Mutating a minibinder against a Hint domain protein

The target, a Hedgehog/Intein (Hint) domain-containing protein from Rhodobacterales: MKPFGNAGLRAQLAMRGQEQPRRLYQGSQNISLLRGTIVLTREGERSAENLKAGASLITRTQGMAQVDAIRTRRAMLQAVCISAGSLGDIRADSDLTVPWNQRILVRDWRAKAMFGQPQAVVPAYELVDGEFIRDLGLQMMDLTILEFSRPHVIYAGGLELAAAAALQEDLRPAA

The starting binder, 66 residues long: QRSRYYERERRLRQLLRRLKNGKVAKLILKLFRSNDDISIEDMEEAARVFRRMSDDTLDRMLRNLR

Here is the predicted structure of the unmutated complex.
């Protein structure tokens, strides 16, 4: 994977998923959560693996988002670890690990400094700084993948995670 | 309010004295001046991150924070 050289343009294009000549899955907006990640729902906090299709999740846009479908996936993926207390308005009690391409809404000092914008939605890999947000390399990840029909930003692991079109490598055929 | 302002400025000066890289210090000062509400804790976090960045990345960030 190769980071873009234009941070401002990249922040504007982050929701389009056009970094690579990879085929994006149409009609599905995904959030990939490591098993154990706590998600804010209408009924309170739930771990990712305990969510069911149709669950109503609290979103940043003041509406609820219903989960259209849920998949599980166990795969070797490049992982990014975000230290507790970094990034979010909600203080997380523990570190959060996500797949490299999981989109995160950034609203702290990083948005202006790194992306030239007051807020930015970027893949987790673009936030790696080696200090508070670290590239863990390939990790066996036990994922709960939430599928939505529309883009949403939900609260998970103390951060604001944005749904995005699935990358080609995340769309394995059922057969 | 006035004592809070003096405390922030004092802690900023203490932070700047610890920074050995001129570009990092300049970035911290730009963050402070561009964000009335940025906490000293956030500026200390930013300084630790900036220290790990390549010179080219620092230049890009300096352009972002004009």
């Amino acid at each position: 994977m190769k980071p873009f050289g234009n941070a401002g343009l990249r922040a504007q294009l982050a929701m389009r998923g056009q970094e690579q000549p990879r085929r994006l899955y149409q009609g599905s907006q995904n959030i990939s959560l490591l098993r154990g990640t706590i998600v804010l729902t209408r009924e309170g906090e739930r771990s990712a693996e305990n969510l069911k299709a149709g669950a109503s999740l609290i979103t940043r846009t003041q509406g609820m988002a219903q989960v259209d479908a849920i998949r599980t996936r166990r795969a070797m993926l490049q992982a990014v670890c975000i230290s507790a207390g970094s990034l979010g308005d909600i203080r997380a009690d523990s570190d959060l690990t996500v797949p490299w391409n999981q989109r995160i809404l950034v609203r702290d000092w990083r948005a202006k400094a790194m992306f030239g914008q007051p807020q930015a939605v970027v893949p987790a890999y673009e936030l790696v700084d080696g200090e508070f947000i670290r590239d863990l390399g390939l990790q066996m990840m036990d994922l709960t993948i939430l599928e939505f029909s529309r883009p949403h930003v939900i609260y998970a692991g103390g951060l604001e995670l944005a749904a995005a079109a699935a990358l080609q490598e995340d769309l394995r055929p059922a057969a | 309010q006035r004592s809070r302002y003096y405390e922030r400025e004092r802690r900023l000066r203490q932070l700047l004295r610890r920074l050995k890289n001129g570009k990092v210090a300049k970035l911290i000062l730009k963050l402070f001046r561009s964000n009335d509400d940025i906490s000293i804790e956030d500026m200390e976090e930013a300084a630790r991150v900036f220290r790990r960045m390549s010179d080219d990345t620092l230049d890009r960030m300096l352009r972002n924070l004009r």

The site combines a helical stretch of the target, including Trp109, Arg110, Ala113 and Met114, with loops carrying Ser86 and Asp129 through Phe132. The binder meets it mainly with helices 3 and 4. All structures and effects described here come from computation, so real binding may differ.

Each step mutates the parent, meaning the best design so far, and is judged against it. Mutated residues always belong to the binder.

Step 1. Would the binder bind better or worse after L19I/M61A? Prediction: better. Position 19 lies in a loop and makes no lasting target contact as either Leu or Ile. In helix 4, Met61 rests against the target's Ala113, whereas the smaller Ala61 only grazes it. The binder also loses Arg52's hydrogen bond to the target's Gly130 backbone and Met53's packing on its Asp129, so the contacts do not explain the gain. Both mutations are carried forward.

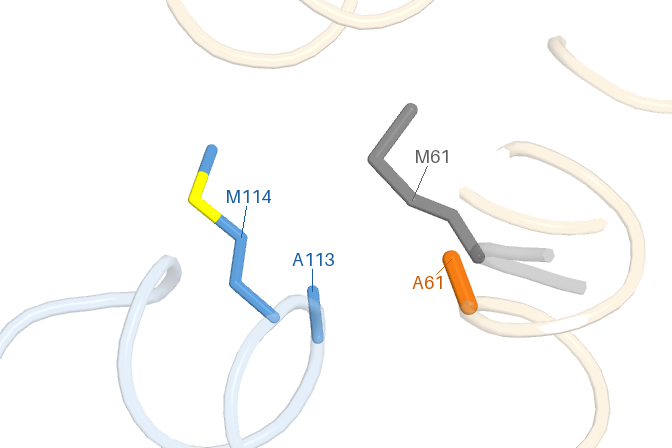
M61A beside the target's Ala113 and Met114, with the old side chain gray, the new one orange and target residues blue. Only one of the repeated predictions is pictured each time, with dashes for its possible hydrogen bonds; a bond that most other predictions lack is treated as absent in the text.

Step 2. What does E45W/N64H do to binding? Prediction: it weakens binding greatly. Glu45 in helix 3 hydrogen-bonds to the target's Ser86 and forms a salt bridge with its Arg110. Trp45 packs on Gly85, Ser86 and Phe132 but makes neither polar link, and the binder's Asp42 comes off the target's Trp109. In helix 4, His64 adds hydrogen bonds to the target's backbone at Lys112 and Gly116, which apparently cannot make up for the losses. The parent stays.

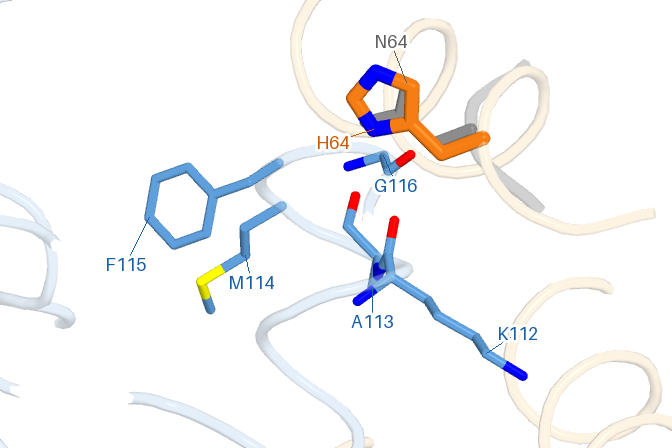
N64H beside the target's Lys112 through Gly116.

Step 3. Is binding to the target lower or higher after L31Y/D42N? Prediction: much lower. Leu31 in helix 2 and Asp42 in helix 3 both lie against the target's Trp109. The variant has no reliable modelled placement, so its contacts are unknown. A bulky tyrosine may crowd the tryptophan, though the lost charge at 42 could matter too.

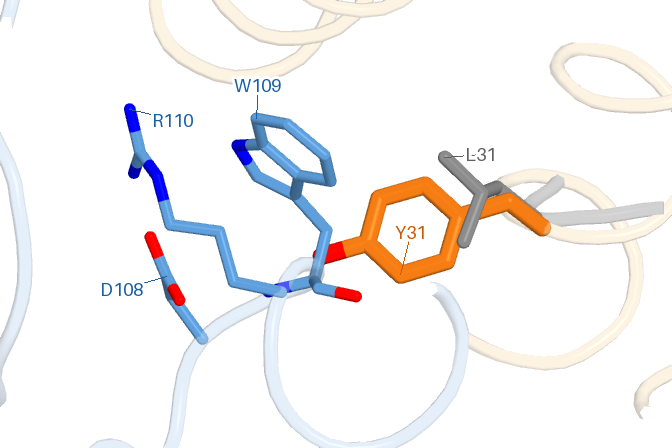
L31Y laid onto the parent's pose, near the target's Asp108, Trp109 and Arg110.

Step 4. Would the binder bind better or worse after A46Y/R52Y/N64Q? Prediction: far worse. In the parent, helix 3 sets Ala46 against the target's Trp109 and pairs Arg52 with its Glu131, while Asn64 hydrogen-bonds to the backbone of its Ala113. No dependable complex emerges for the variant. Tyrosine may be too large for position 46, and at 52 it has no positive charge to offer the glutamate.

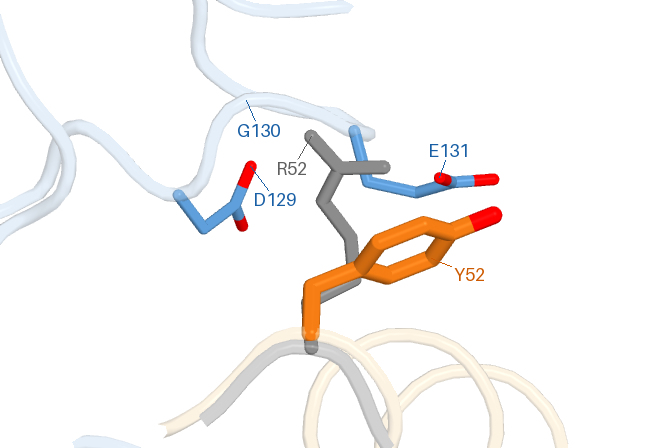
R52Y laid onto the parent's pose, near the target's Asp129, Gly130 and Glu131.

Step 5. What does A46I/M53L/L65I do to binding? Prediction: it weakens binding sharply. Ala46 contacts the target's Trp109, Met53 in the loop after helix 3 brushes its Met114, and Leu65 in helix 4 covers its Lys112 and Ala113. All the replacements are hydrophobic, yet the binder finds no convincing position. Isoleucine branches close to the backbone and may fit poorly at 46 or 65, but no single mutation can be blamed.

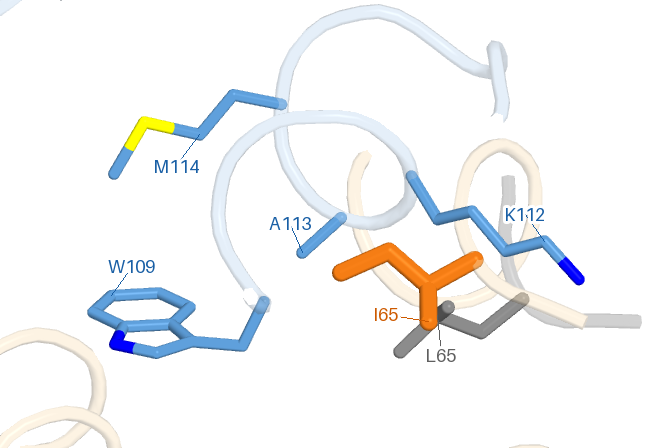
L65I laid onto the parent's pose, near the target's Trp109, Lys112, Ala113 and Met114.

Step 6. Is binding lower or higher after R48Y/A61T? Prediction: much lower. Tyr48 in helix 3 lies on the target's Glu131 and Phe132, as Arg48 does, but cannot form the arginine's salt bridge with Glu131. The binder's Arg52 loses its own bridge to that glutamate and its contact with Gly130. Thr61 sits more firmly on the target's Ala113 than Ala61 does, but the lost charge pairing probably counts for more.

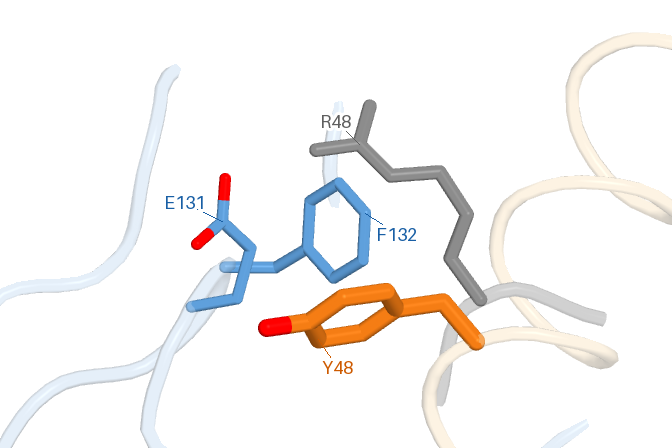
R48Y beside the target's Glu131 and Phe132.

Step 7. Would the binder bind better or worse after A46G/R52M/N64D? Prediction: far worse, with no trustworthy bound arrangement. Gly46 removes the methyl group that meets the target's Trp109 and may loosen helix 3. Met52 gives up the charge that pairs with the target's Glu131. Asp64 lacks the side-chain hydrogen-bond donor that Asn64 can offer the target's backbone near Ala113. Any of these could contribute.

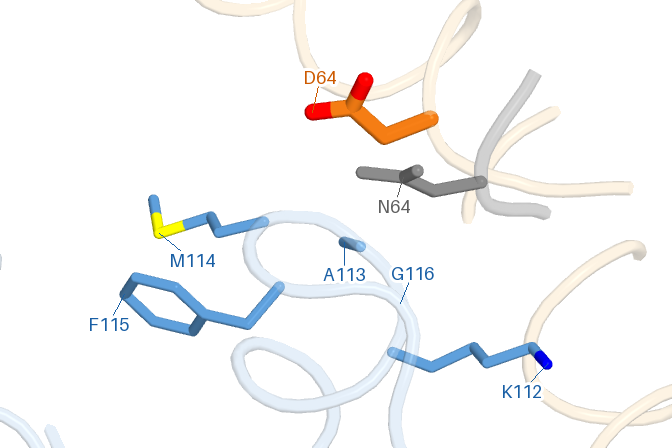
N64D beside the target's Lys112 through Gly116.

Step 8. What does E45I/F50Q/R52L do to binding? Prediction: it weakens binding severely. All three lie in helix 3. Ile45 touches the target's Ser86 and Phe132 but loses the polar links to Ser86 and Arg110. Gln50 keeps Phe50's contact with Trp109 but not with Ala113. Leu52 hardly reaches the target's acidic loop, where Arg52 bonds to Glu131 and the Asp129 backbone. The binder's Asp42 also leaves Trp109. The likely trouble is a double mismatch: greasy side chains face polar groups, and a polar one faces a greasy patch.

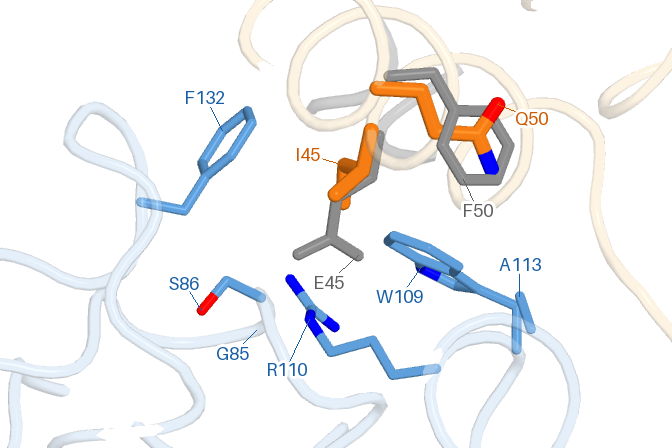
E45I and F50Q near the target's Ser86, Trp109, Arg110, Ala113 and Phe132.

Step 9. Is binding lower or higher after E45Q/M53L/T57I? Prediction: higher. Gln45 trades the salt bridge with the target's Arg110 and the hydrogen bond to Ser86 for hydrogen bonds to Trp109 and Arg110, while packing on Ser86 and Phe132. A neutral amide may suit a spot that also has the target's acidic Asp108 nearby. Leu53 settles on the target's Phe4 and Met114, and Ile57 in helix 4 lightly touches Pro3, Phe4 and Met114, where Thr57 makes no lasting contact. The binder's Phe50 now reaches Met114 too. This broader hydrophobic patch plausibly helps, though the credit cannot be divided. All three mutations enter the parent.

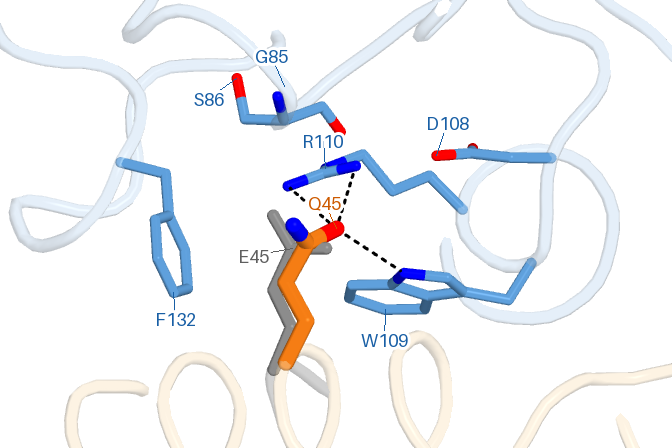
E45Q among the target's Ser86, Asp108, Trp109, Arg110 and Phe132.

Step 10. Would the binder bind better or worse after D42N/A46Q/N64I? Prediction: far worse. The parent's Asp42 and Ala46 both contact the target's Trp109, and Asn64 bonds to its Ala113 backbone. The variant cannot be placed with confidence. Glutamine may be too long for position 46, and the side chain of Ile64 cannot hydrogen-bond.

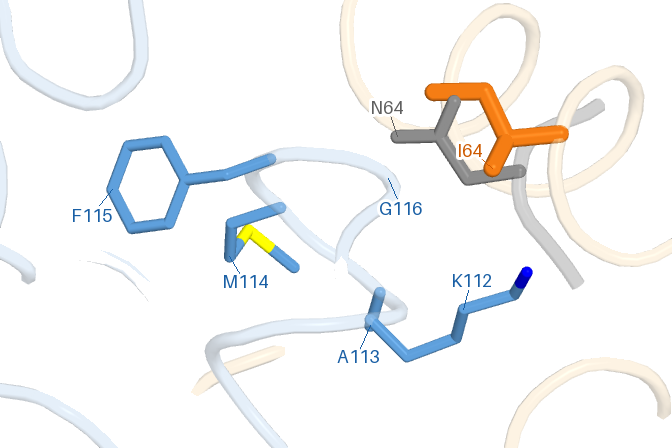
N64I laid onto the parent's pose, near the target's Lys112 through Gly116.

Step 11. What does R13E/K20P do to binding? Prediction: it weakens binding. Neither position 13 in helix 1 nor position 20 in the following loop stays in touch with the target, before or after, so contacts offer no explanation. The charge reversal or the stiff proline might disturb the binder's own fold.

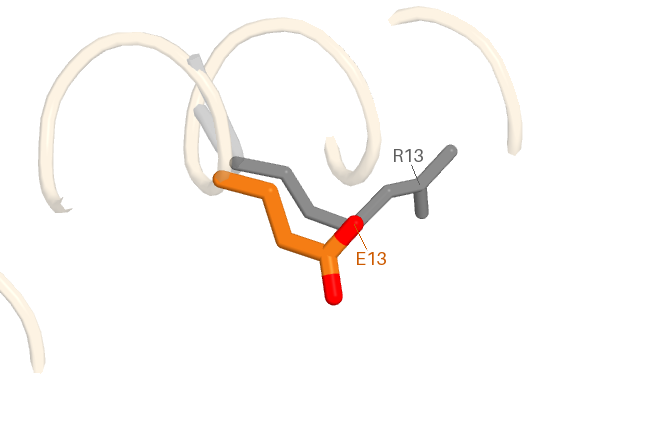
R13E, with no target residue close enough to be drawn.

Step 12. Is binding lower or higher after I57N/R60F? Prediction: much lower. In helix 4, polar Asn57 loses Ile57's light contacts with the target's Pro3, Phe4 and Met114. Arg60 skims the target's Phe4 and Asn6, whereas Phe60 skims Met114. The binder's Phe50 and Leu53 both stop packing on Met114, suggesting that residues at the edge of this hydrophobic patch help hold it together.

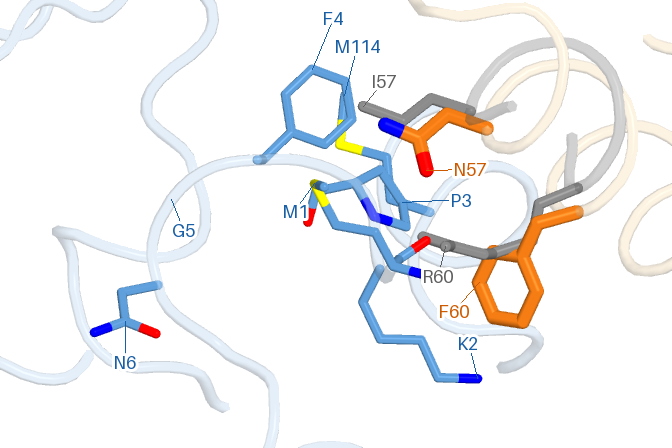
R60F and I57N near the target's Met1 through Asn6 and Met114.

Step 13. Would the binder bind better or worse after A46E/V49K? Prediction: far worse, and no credible complex forms. In helix 3, Ala46 and Val49 both sit on the target's Trp109, with Val49 also meeting Asp129 and Phe132. Long, charged side chains are probably costly to bury against these aromatic rings.

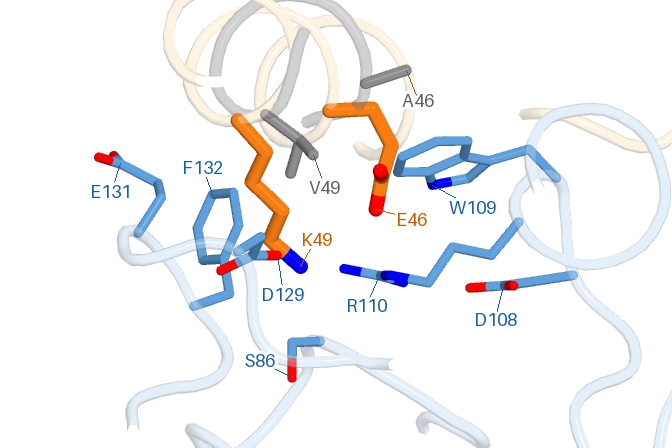
V49K and A46E laid onto the parent's pose, near the target's Trp109, Asp129 and Phe132.

Step 14. What does R48E/V49M do to binding? Prediction: it weakens binding greatly. Glu48 loses Arg48's hold on the target's Glu131 and Phe132, plausibly because like charges repel. Met49 meets Ser86 and Phe132 but leaves Trp109 and Asp129. The binder shifts, gaining contacts from its Ser34 backbone to Lys112, Arg52 to Phe132 and Leu53 to Trp109. Meanwhile its Gln45 slips off Ser86 and Phe132, and its Phe50 off Met114.

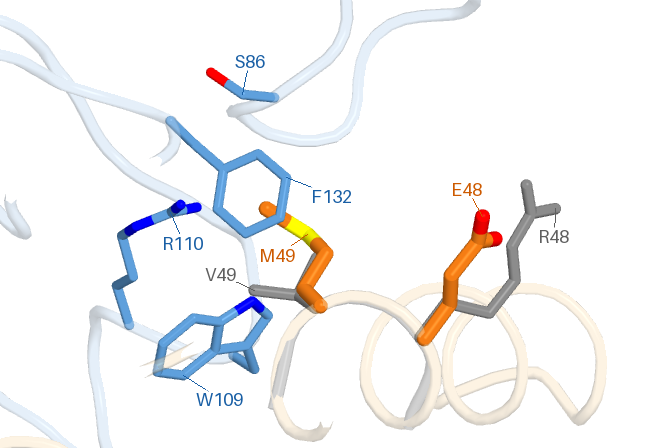
V49M and R48E near the target's Ser86, Trp109, Arg110 and Phe132, with the old binder laid onto the new pose.

Step 15. Is binding lower or higher after F50H/L53A/A61S? Prediction: much lower. Phe50 spans the target's Trp109, Ala113 and Met114, Leu53 covers its Phe4 and Met114, and Ala61 borders the same surface. Each replacement is smaller or more polar, which probably strips away hydrophobic packing, although the variant's placement is too uncertain to confirm it.

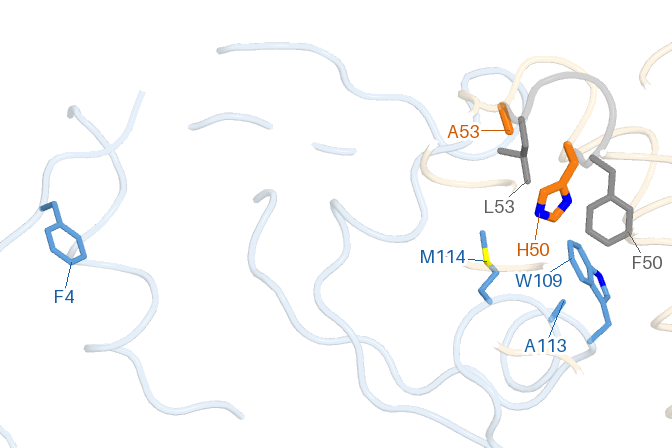
F50H and L53A near the target's Phe4, Trp109, Ala113 and Met114.

Step 16. Would the binder bind better or worse after L31I/R48Y/L53V? Prediction: worse. Ile31 keeps the target's Trp109 and adds Ala113, and the binder's Ile38 also reaches Trp109. Tyr48 hydrogen-bonds to the target's Glu131 in place of the salt bridge, while the binder's Arg52 stops packing on Gly130 and Glu131. The shorter Val53 loses the target's Phe4 and Met114, and Phe50 lets go of Met114. The losses on both flanks seem to outweigh the extra packing in the middle.

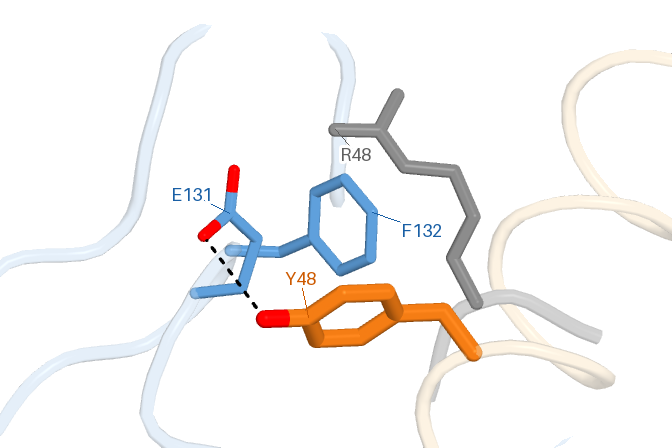
R48Y next to the target's Glu131 and Phe132.

Step 17. What does D42E/A46I do to binding? Prediction: it weakens binding. Glu42 loses Asp42's contact with the target's Trp109, while Ile46 keeps that of Ala46. The binder's Ala61 gains packing on Ala113, but Gln45, Arg48 and Leu53 stop packing on the target's Ser86, Phe132 and Phe4, respectively. Isoleucine can thus be accommodated at 46, though its bulk may nudge helix 3 away from other partners.

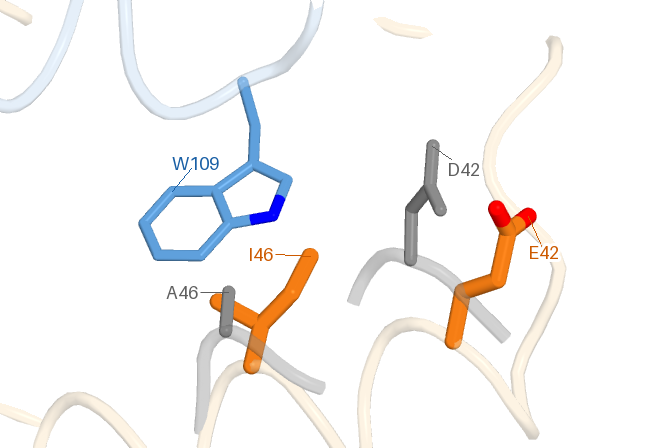
A46I and D42E beside the target's Trp109.

Step 18. Is binding lower or higher after L31Y/R52Y/L53V? Prediction: much lower, with no settled position on the target. The mutations affect Leu31 on the target's Trp109, Arg52 at its Glu131, and Leu53 on its Phe4 and Met114. Each has appeared in another weaker combination, but none is tested alone. Crowding, lost charge and shorter reach may all play a part.

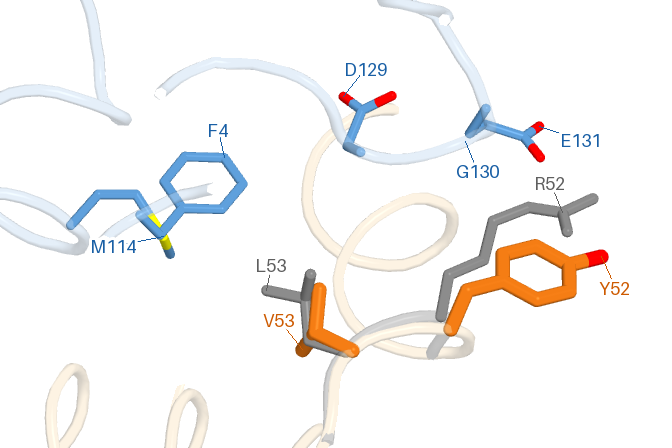
R52Y and L53V laid onto the parent's pose, near the target's Phe4, Met114 and Asp129 through Glu131.

The best design overall comes from step 9 and carries L19I/E45Q/M53L/T57I/M61A. It is predicted to bind far better than the starting binder, with a confidently modelled interface.

Its sequence: QRSRYYERERRLRQLLRRIKNGKVAKLILKLFRSNDDISIEDMEQAARVFRRLSDDILDRALRNLR

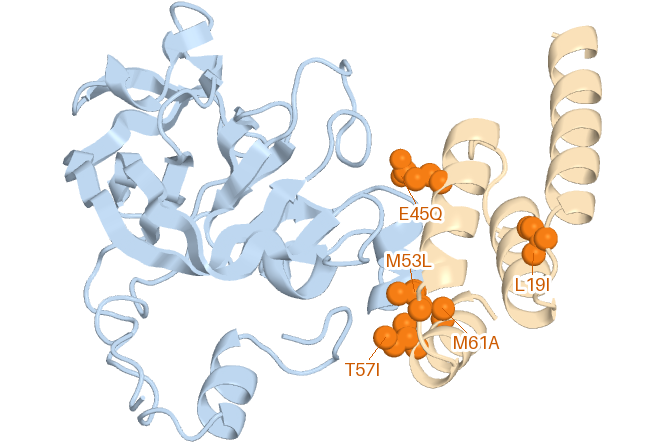
The whole final complex, with the target pale blue, the binder pale orange and side chains that differ from the start as orange spheres.

What does this target want from a binder? Since every step combines mutations, the preferences for single positions are inferences. The predictions favor a close fit around the target's Trp109, supplied by the binder's Leu31, Asp42, Ala46, Val49 and Phe50. Position 46 does best as alanine, 49 as a compact hydrophobic residue and 50 as a nonpolar ring.

On one flank, the predictions favor arginines at binder positions 48 and 52 to pair with the target's Glu131, and a neutral, hydrogen-bonding glutamine at 45 beside its Trp109 and Arg110. On the other, they favor hydrophobic Leu53 and Ile57 toward the target's Phe4 and Met114. Helix 4 completes the interface with a small Ala61, Asn64 bonding to the target's Ala113 backbone, and Leu65 over its Lys112 and Ala113.

The changes to avoid, by these predictions, are bulk or charge at 46 and 49, tyrosine at 31, loss of either arginine's charge, hydrophobic side chains at 45, and smaller or more polar residues facing the target's Met114.